Scientist: The target is a DUF2584 family protein from Cyanophyceae: MGMPCEVNSILKLKRSQGFPDHLKVGVKHQTSKEGYRIIPIDVPIALVDEDWVAHADIVIRKLTWENNKTTMEFEIKRIYSHPLSVK

The starting antibody Fv, with heavy (HC) and light (LC) chains each numbered sequentially, is: VH: QVQLVQSGAEVKKPGASVKVSCKAFGYTYRNYVIHWVRQAPGQGLEWVGWILLGTGITRYAQKFQGRVTMTRDTSISTAYMELSRLRSDDTAVYYCARVELSYRSFKESWGQGTMVTVSS VL: DIQMTQSPSSVSASVGDRVTIACQASQYISNQVNWYQQRPGKAPQLLIYAASNLQSGVPSRFSGSGSGTDFTLTINSLQPEDFATYYCQQDYELPVTFGGGTKLEIK

Here is the predicted structure of the unmutated complex.
């Protein structure tokens, strides 16, 4: 049994953290968050805005831990036609 | 009960722009999206785009990208859709619809529609 | 884009009849289909959301079913006020798309 971890099924970004102005399937984006985070790679998770509204399924393609930051490259997979509050 | 009241009918020439308003009366929550849907005479429904009232984030159907702008003024509970470079096949009734983002209640209210006629 | 193919395009029926309207999505959309009623000269009104859930105030003679790509709207014991045009609509992925509509006419 591996170490306990909380699976993040969402990536929440403020606009200042690089929430994309335009979503397009297949487009890759890069963002960083403070601290080292465990986030699933190559599985769909939800992209969430600062108001806790989910917009898209994304897939993390690359996760880098350096200088107490987690840098994530993610790809847009499916853009929801009905955005949904997750709160 | 929320009532959505849209601005009046418009007659425009090709190449012009139109801005349709959609004012909410009654409760207004940040946790809503305003859709714009149009219907050409005798035809079905076509989605134009939506705007989130909380953040102002917009999404547009690809065929309208570059010609449509959706905005809102939360201080007067009003959403706007502006369509530019009008052509005759933009003739339609334009509806606004307010949809709740919560899974607990899928409340949806429609405006009465705004006829936009584009003719030379 | 997800195409929503609605059938039939029109149907004639009598008060008291049972009517079914089909809607097929061009790809998997889970249960994310909504059904709308539109009376002439009026805005559409939501009847069914998430394939099978009745919107508040909608009579129980309306029901929806389906999952994946194939969906149906059923109206049991038609009433005079049910003669209208019906649209399915997917909300699974952008852009939002509607079926072509089914006009329900009195026989």
């Amino acid at each position: 049994m591996g170490m306990p971890c909380e699976v993040n099924s969402i990536l929440k970004l403020k606009r200042s953290q690089g929430f994309p102005d335009h979503l397009k399937v297949g487009v890759k984006h890069q963002t960083s968050k403070e601290g080292y985070r465990i986030i699933p790679i190559d599985v769909p998770i939800a992209l969430v805005d600062e108001d806790w509204v989910a917009h898209a399924d994304i897939v993390i393609r690359k996760l880098t831990w350096e200088n107490n930051k987690t840098t994530m490259e993610f790809e847009i997979k499916r853009i929801y036609s009905h955005p949904l509050s997750v709160k | 009960q929320v009532q959505l009241v849209q601005s009046g009918a418009e007659v425009k020439k090709p190449g012009a722009s139109v801005k349709v308003s959609c004012k909410a009366f009654g409760y207004t929550y940040r946790n809503y999206v305003i859709h714009w849907v149009r219907q050409a005479p005798g035809q079905g429904l076509e989605w134009v785009g939506w705007i989130l009232l909380g953040t102002g984030i917009t999404r547009y159907a690809q065929k309208f990208q570059g010609r449509v702008t959706m905005t809102r003024d939360t201080s007067i509970s009003t959403a706007y859709m502006e369509l530019s470079r009008l052509r005759s096949d933009d003739t339609a009734v334009y509806y606004c619809a307010r949809v709740e983002l919560s899974y607990r209640s899928f409340k949806e209210s429609w405006g009465q529609g705004t006829m936009v006629t584009v003719s030379s | 884009d997800i195409q929503m193919t609605q059938s039939p395009s029109s149907v004639s029926a009598s008060v008291g009849d049972r009517v079914t309207i089909a809607c097929q999505a061009s790809q998997y959309i889970s249960n994310q289909v909504n059904w709308y009623q539109q009376r002439p000269g009026k805005a559409p009104q939501l009847l069914i959301y998430a394939a099978s859930n009745l919107q508040s105030g909608v009579p129980s003679r309306f029901s929806g079913s389906g999952s994946g790509t194939d969906f149906t709207l059923t109206i049991n014991s038609l009433q005079p006020e049910d003669f209208a045009t019906y649209y399915c609509q997917q909300d699974y992925e952008l852009p939002v798309t509607f079926g072509g509509g089914t006009k329900l006419e009195i026989k």

Colleague: Every structure and outcome here is computed rather than measured.

Scientist: Is it favourable to combine HC R to K at position 59, L to I at 101 and Y to L at 103 with LC V to I at 96?

Colleague: Strongly unfavourable, by prediction. The original residues touch target L23, H55, V53, S81 and P83 to S85. The variant cannot be placed reliably, so contacts cannot explain the loss.

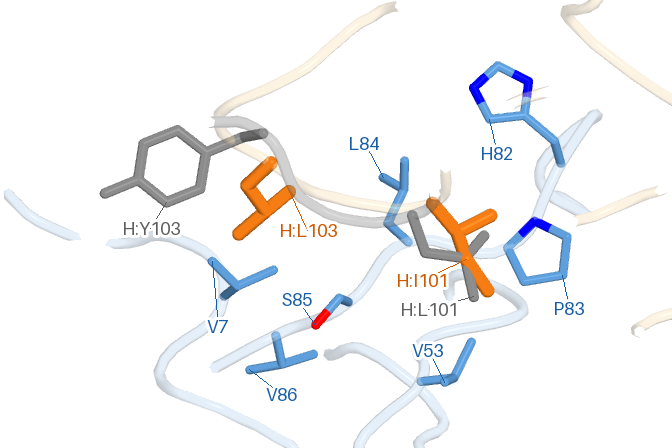
HC L to I at 101 and Y to L at 103 near target V53 and H82 to V86, with old side chains gray, new ones orange and target residues blue. Only one of the repeated predictions is pictured each time, with dashes for its possible hydrogen bonds; the discussion ignores those that don't recur across predictions.

Scientist: Does predicted binding rise after HC N to M at position 31, T to L at 55 and Y to W at 103, with LC E to R at 93?

Colleague: No, it is predicted to fall sharply. Originally HC T55 meets target D51, HC Y103 target L84, and LC E93 target R78. Two arginines might repel there, but the variant's placement is uncertain.

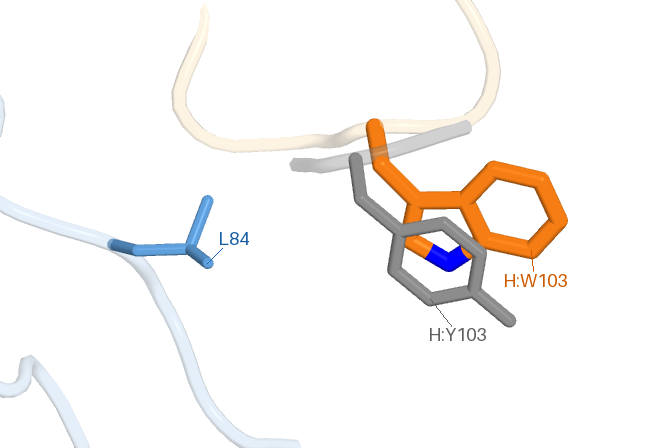
HC Y to W at 103 beside target L84, overlaid on the earlier pose.

Scientist: Does HC Y to R at position 103, with LC D to A at 91, improve, impair or maintain binding?

Colleague: It likely improves modelled binding, making this the template for further substitutions. HC R103 trades target L84 for V86 and a hydrogen bond to the S85 backbone. LC A91 keeps its backbone bond to target S81 but releases H82, which HC V33 and H35 now engage. Either substitution could be responsible.

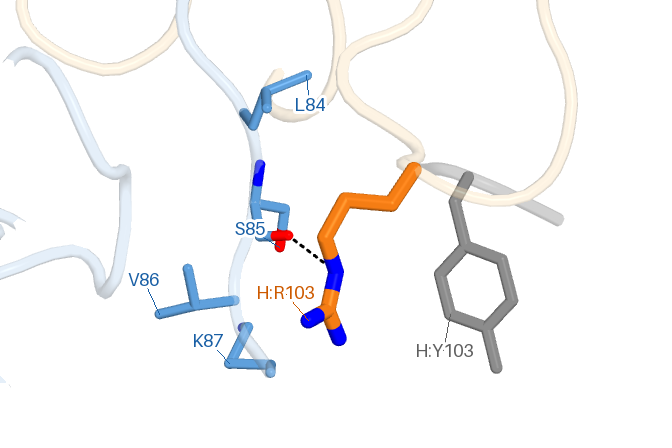
HC Y to R at 103 beside target L84 to K87.

Scientist: Do HC I to N at position 34 and R to Y at 103, with LC A to E at 91 and E to D at 93, make a weaker binder?

Colleague: Yes, it is predicted to be much weaker, with no dependable pose. Losing the arginine against target S85 and V86 may matter. HC I34 has no consistent target contact, so replacing it might instead disturb the antibody's fold.

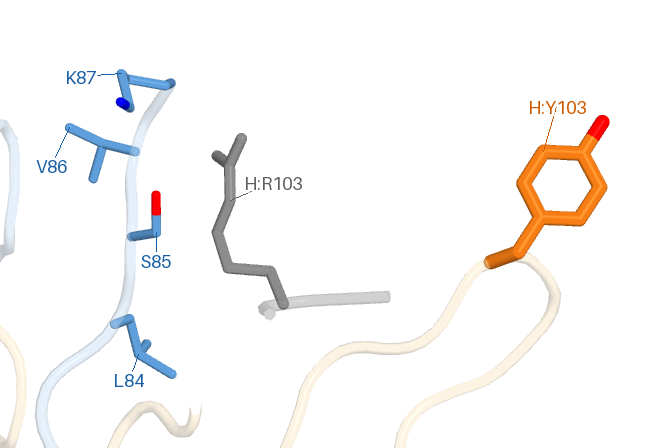
HC R to Y at 103 near target L84 to K87, overlaid on the earlier pose.

Scientist: Is less affinity retained with HC G to H at position 54 and R to M at 59, plus LC Y to L at 92 and L to F at 94?

Colleague: Yes, less is predicted. HC H54 gains packing against target D51, but HC M59 loses target L23, and the LC substitutions shed packing against target R78, Y80 and S81. Hydrogen bonds to the target's S85 backbone also disappear.

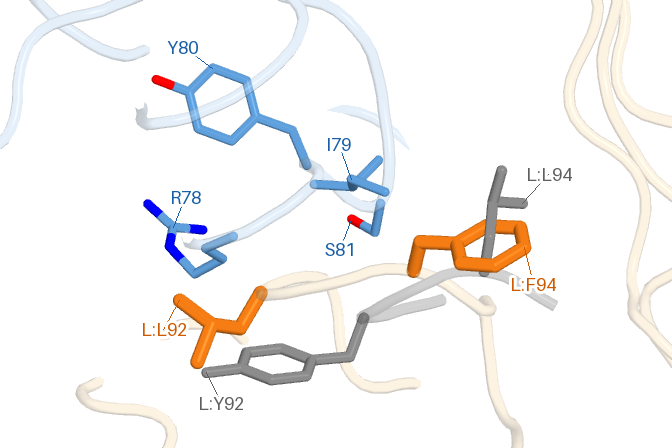
LC L to F at 94 and Y to L at 92 beside target R78 to S81.

Scientist: Are HC L to I at position 53 and I to R at 57, with LC L to A at 94 and V to T at 96, favourable or unfavourable?

Colleague: Favourable in the prediction, and this becomes the template. HC I57 rests against target H55, whereas arginine reaches target F19 and forms salt bridges with D49 and E50, plausibly outweighing repulsion from nearby R15. LC A94 keeps its backbone bond to target I79, LC T96 only grazes the target, and HC I53 makes no lasting contact.

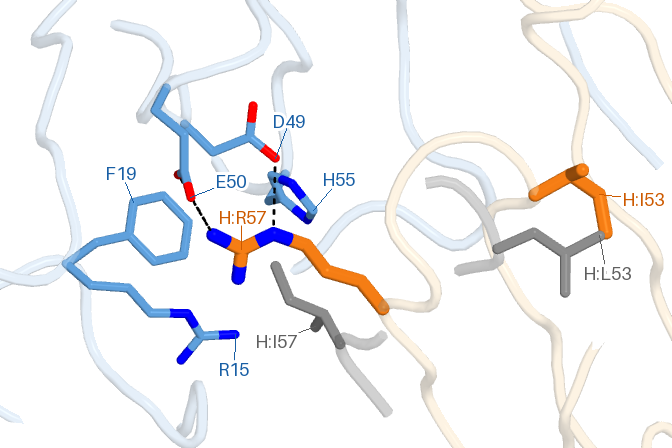
HC I to R at 57 and L to I at 53, with target R15, F19, D49, E50 and H55.

Scientist: Does modelled binding rise after HC V to T at position 99 and F to I at 106, with LC E to D at 93 and A to L at 94?

Colleague: No, it is expected to fall. LC D93 gains a salt bridge with target R78, LC L94 reaches target S81, and HC T99 bonds to the target's M1 backbone. However, HC R59 loses target I79 and HC L101 leaves target P83. These mixed changes offer no clear explanation.

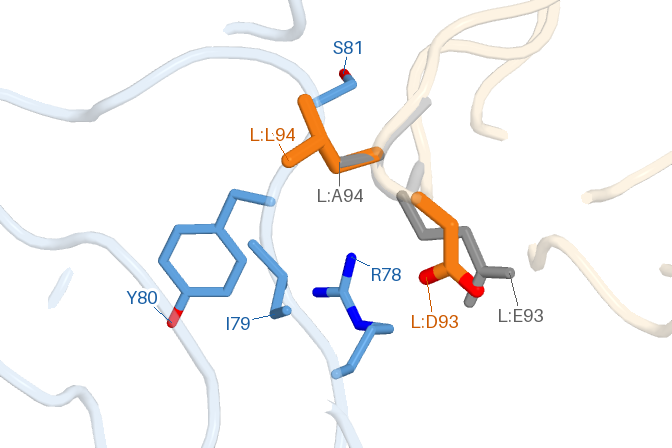
LC A to L at 94 and E to D at 93 beside target R78 to S81.

Scientist: How do HC G to K at position 54, T to S at 55 and S to T at 102, with LC E to A at 93, affect binding?

Colleague: They are expected to improve it, and all enter the template. HC K54 forms a salt bridge with target D51, which glycine cannot offer. That may offset the lighter contacts of HC S55 with target D51 and LC A93 with target R78. HC T102 has no regular target partner.

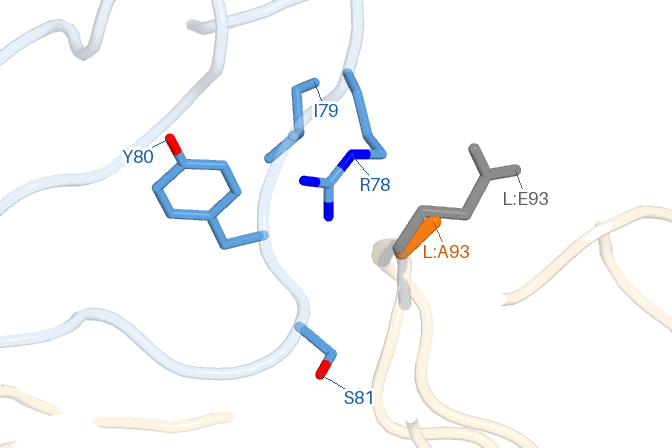
LC E to A at 93 beside target R78 to S81.

Scientist: Do HC W to N at position 50, R to M at 57 and L to T at 101, with LC A to R at 93, weaken the binder?

Colleague: Yes, greatly, in the prediction, and the pose shifts. Uncharged HC M57 loses the salt bridges to target D49 and E50. HC N50 only brushes target S81 and P83, which tryptophan engages, and HC T101 loses the backbone bond to target S85.

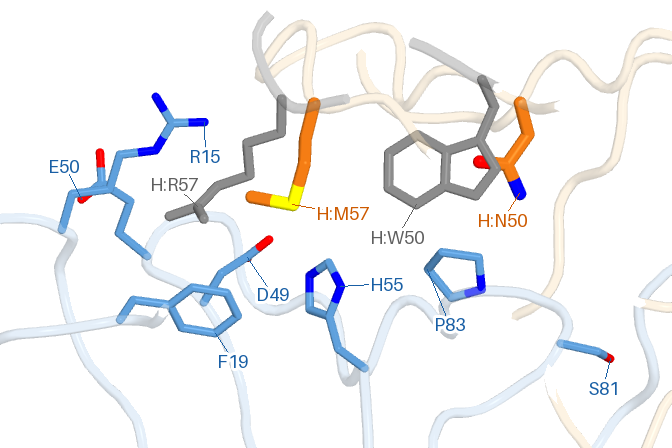
HC R to M at 57 and W to N at 50, with target F19, D49, E50, S81 and P83.

Scientist: Is less affinity retained with HC L to D at position 52 and L to I at 101, plus LC Y to F at 92 and T to Y at 96?

Colleague: Yes, far less is predicted. HC L52 lies against nonpolar target V53 and P83, probably poor surroundings for aspartate, and tyrosine at LC 96 might crowd target S81. Without a reliable pose, these remain guesses.

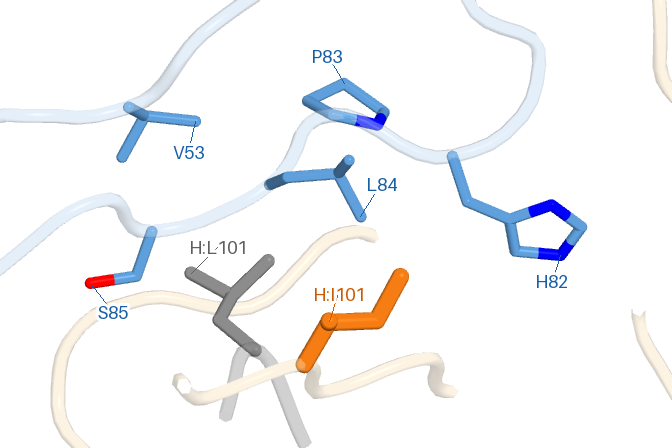
HC L to I at 101 near target V53 and H82 to S85.

Scientist: Are HC R to E at position 57 and L to T at 101, plus LC A to H at 91 and Y to S at 92, favourable?

Colleague: They are computed to be very unfavourable. HC E57 puts negative charge beside target D49, probably turning attraction into repulsion. The antibody shifts, and although LC H91 reaches target M1 to M3, HC T101 lacks the backbone bond to target S85 and LC S92 the tyrosine's packing against target R78.

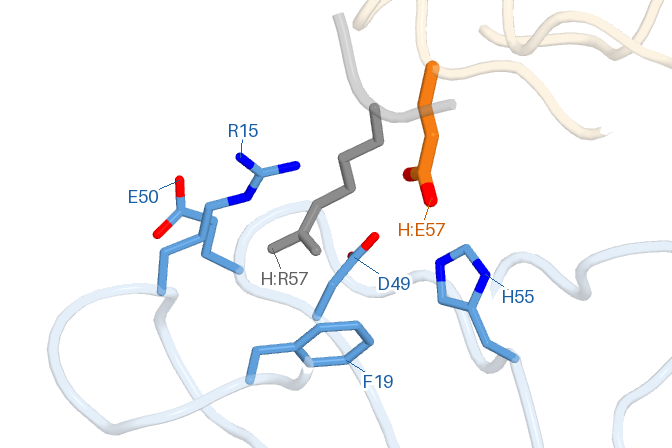
HC R to E at 57, with target R15, F19, D49, E50 and H55.

Scientist: Do HC R to I at position 57 and L to V at 101, with LC A to L at 94 and T to I at 96, improve, impair or maintain binding?

Colleague: They likely impair predicted binding. The larger LC side chains both settle against target S81, but that apparently cannot compensate for HC I57 losing the salt bridges to target D49 and E50. HC V101 touches target V53 and S85 without the backbone bond.

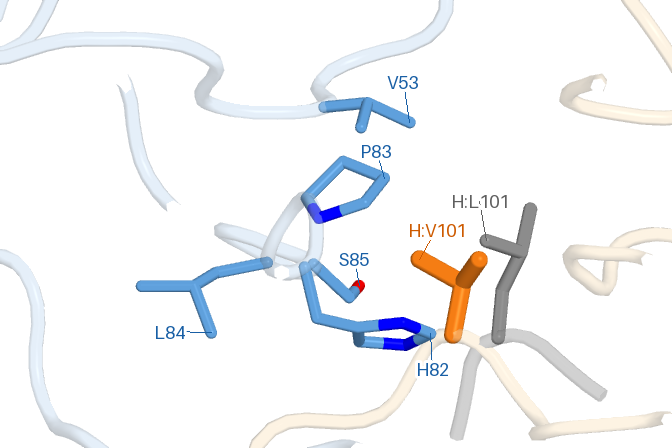
HC L to V at 101 near target V53 and H82 to S85.

Scientist: Does HC S to N at position 55, with LC A to E at 91, make a weaker binder?

Colleague: Yes, a weaker one is predicted. Yet HC N55 gains a hydrogen bond to target D51 and LC E91 keeps its backbone bond to target S81. Only the packing of HC V33 against target P83 is lost, so the contacts explain little. An acid may be poorly accommodated at LC 91.

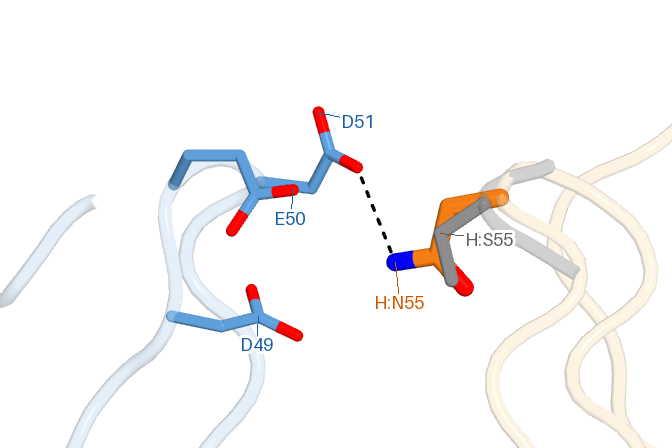
HC S to N at 55 beside target D49, E50 and D51.

Scientist: Does a variant with HC W to Y at position 50, L to M at 101 and R to K at 103, plus LC A to R at 94, retain less affinity than the template?

Colleague: Yes, it is expected to retain far less, and it docks differently. LC R94 pairs its backbone with target L23 instead of I79, while HC Y50 and M101 lose hydrogen bonds to target S81 and S85 respectively. These bonds may help hold the antibody in register.

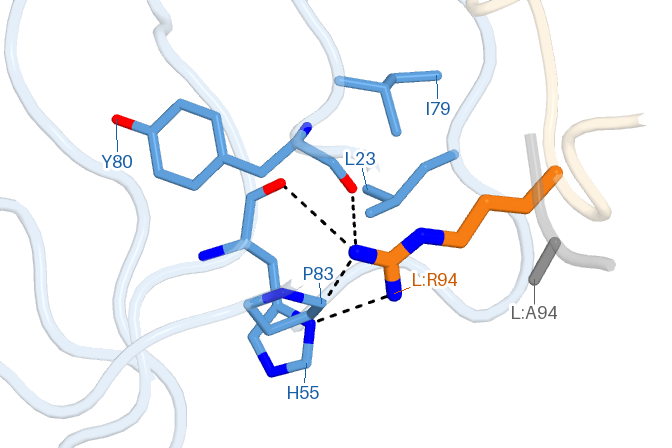
LC A to R at 94 near target L23, H55 and I79, with the earlier binder overlaid on the variant's pose.

Scientist: Does binding rise after HC L to V at position 101 and E to A at 108, with LC Q to K at 32 and V to L at 33?

Colleague: Yes, predicted binding rises, and all enter the template. HC V101 exchanges target P83 for L84 and this time keeps the backbone bond to S85. The other substituted positions make no consistent target contact. Elsewhere, HC R59 and LC Y92 gain hydrogen bonds to target L23 and S81 respectively, while HC H35 and W50 lose theirs. Valine at HC 101 also appears in a poorer variant, so its context may matter.

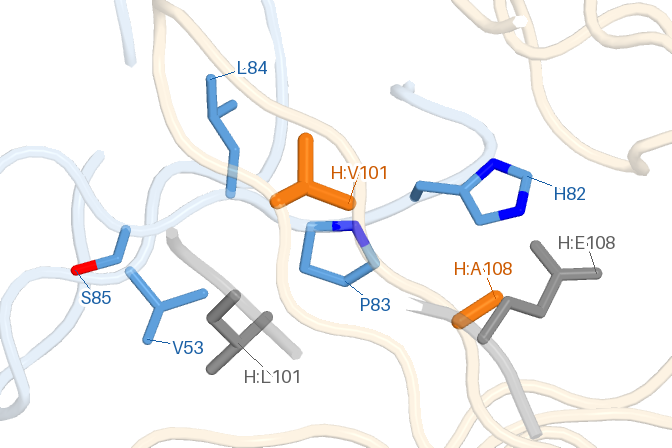
HC L to V at 101 and E to A at 108, with target V53 and H82 to S85.

Scientist: Which design is best overall?

Colleague: That last variant, predicted to bind far better than the start and with a confidently modelled interface: VH: QVQLVQSGAEVKKPGASVKVSCKAFGYTYRNYVIHWVRQAPGQGLEWVGWILIKSGRTRYAQKFQGRVTMTRDTSISTAYMELSRLRSDDTAVYYCARVEVTRRSFKASWGQGTMVTVSS VL: DIQMTQSPSSVSASVGDRVTIACQASQYISNKLNWYQQRPGKAPQLLIYAASNLQSGVPSRFSGSGSGTDFTLTINSLQPEDFATYYCQQAYAAPTTFGGGTKLEIK

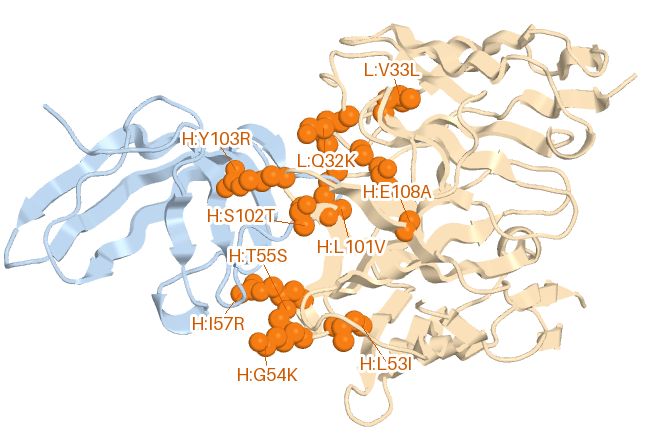
The final complex, with the target pale blue, the binder pale orange and side chains that differ from the start as orange spheres.

Scientist: What does this target want from a binder?

Colleague: No substitution appears alone, so these lessons are inferences. The predictions favour long, positive side chains facing the target's acidic patch: arginine at HC 57 for target D49 and E50, and lysine at HC 54 for target D51.

They also favour backbone hydrogen bonds along target R78 to S85, made by LC 91, 92 and 94 and HC 101. Small alanines suffice at LC 91, 93 and 94, while tyrosine at LC 92 lies against target R78. Aromatic and nonpolar side chains complete the interface: HC H35 and F106 on target H82, HC W50 on target P83, HC L52 on target V53 and HC V101 on target L84.

The predictions disfavour variants that remove or reverse the charge at HC 57, put an acid at HC 52 or LC 91, replace HC W50, or place a bulky side chain at LC 94.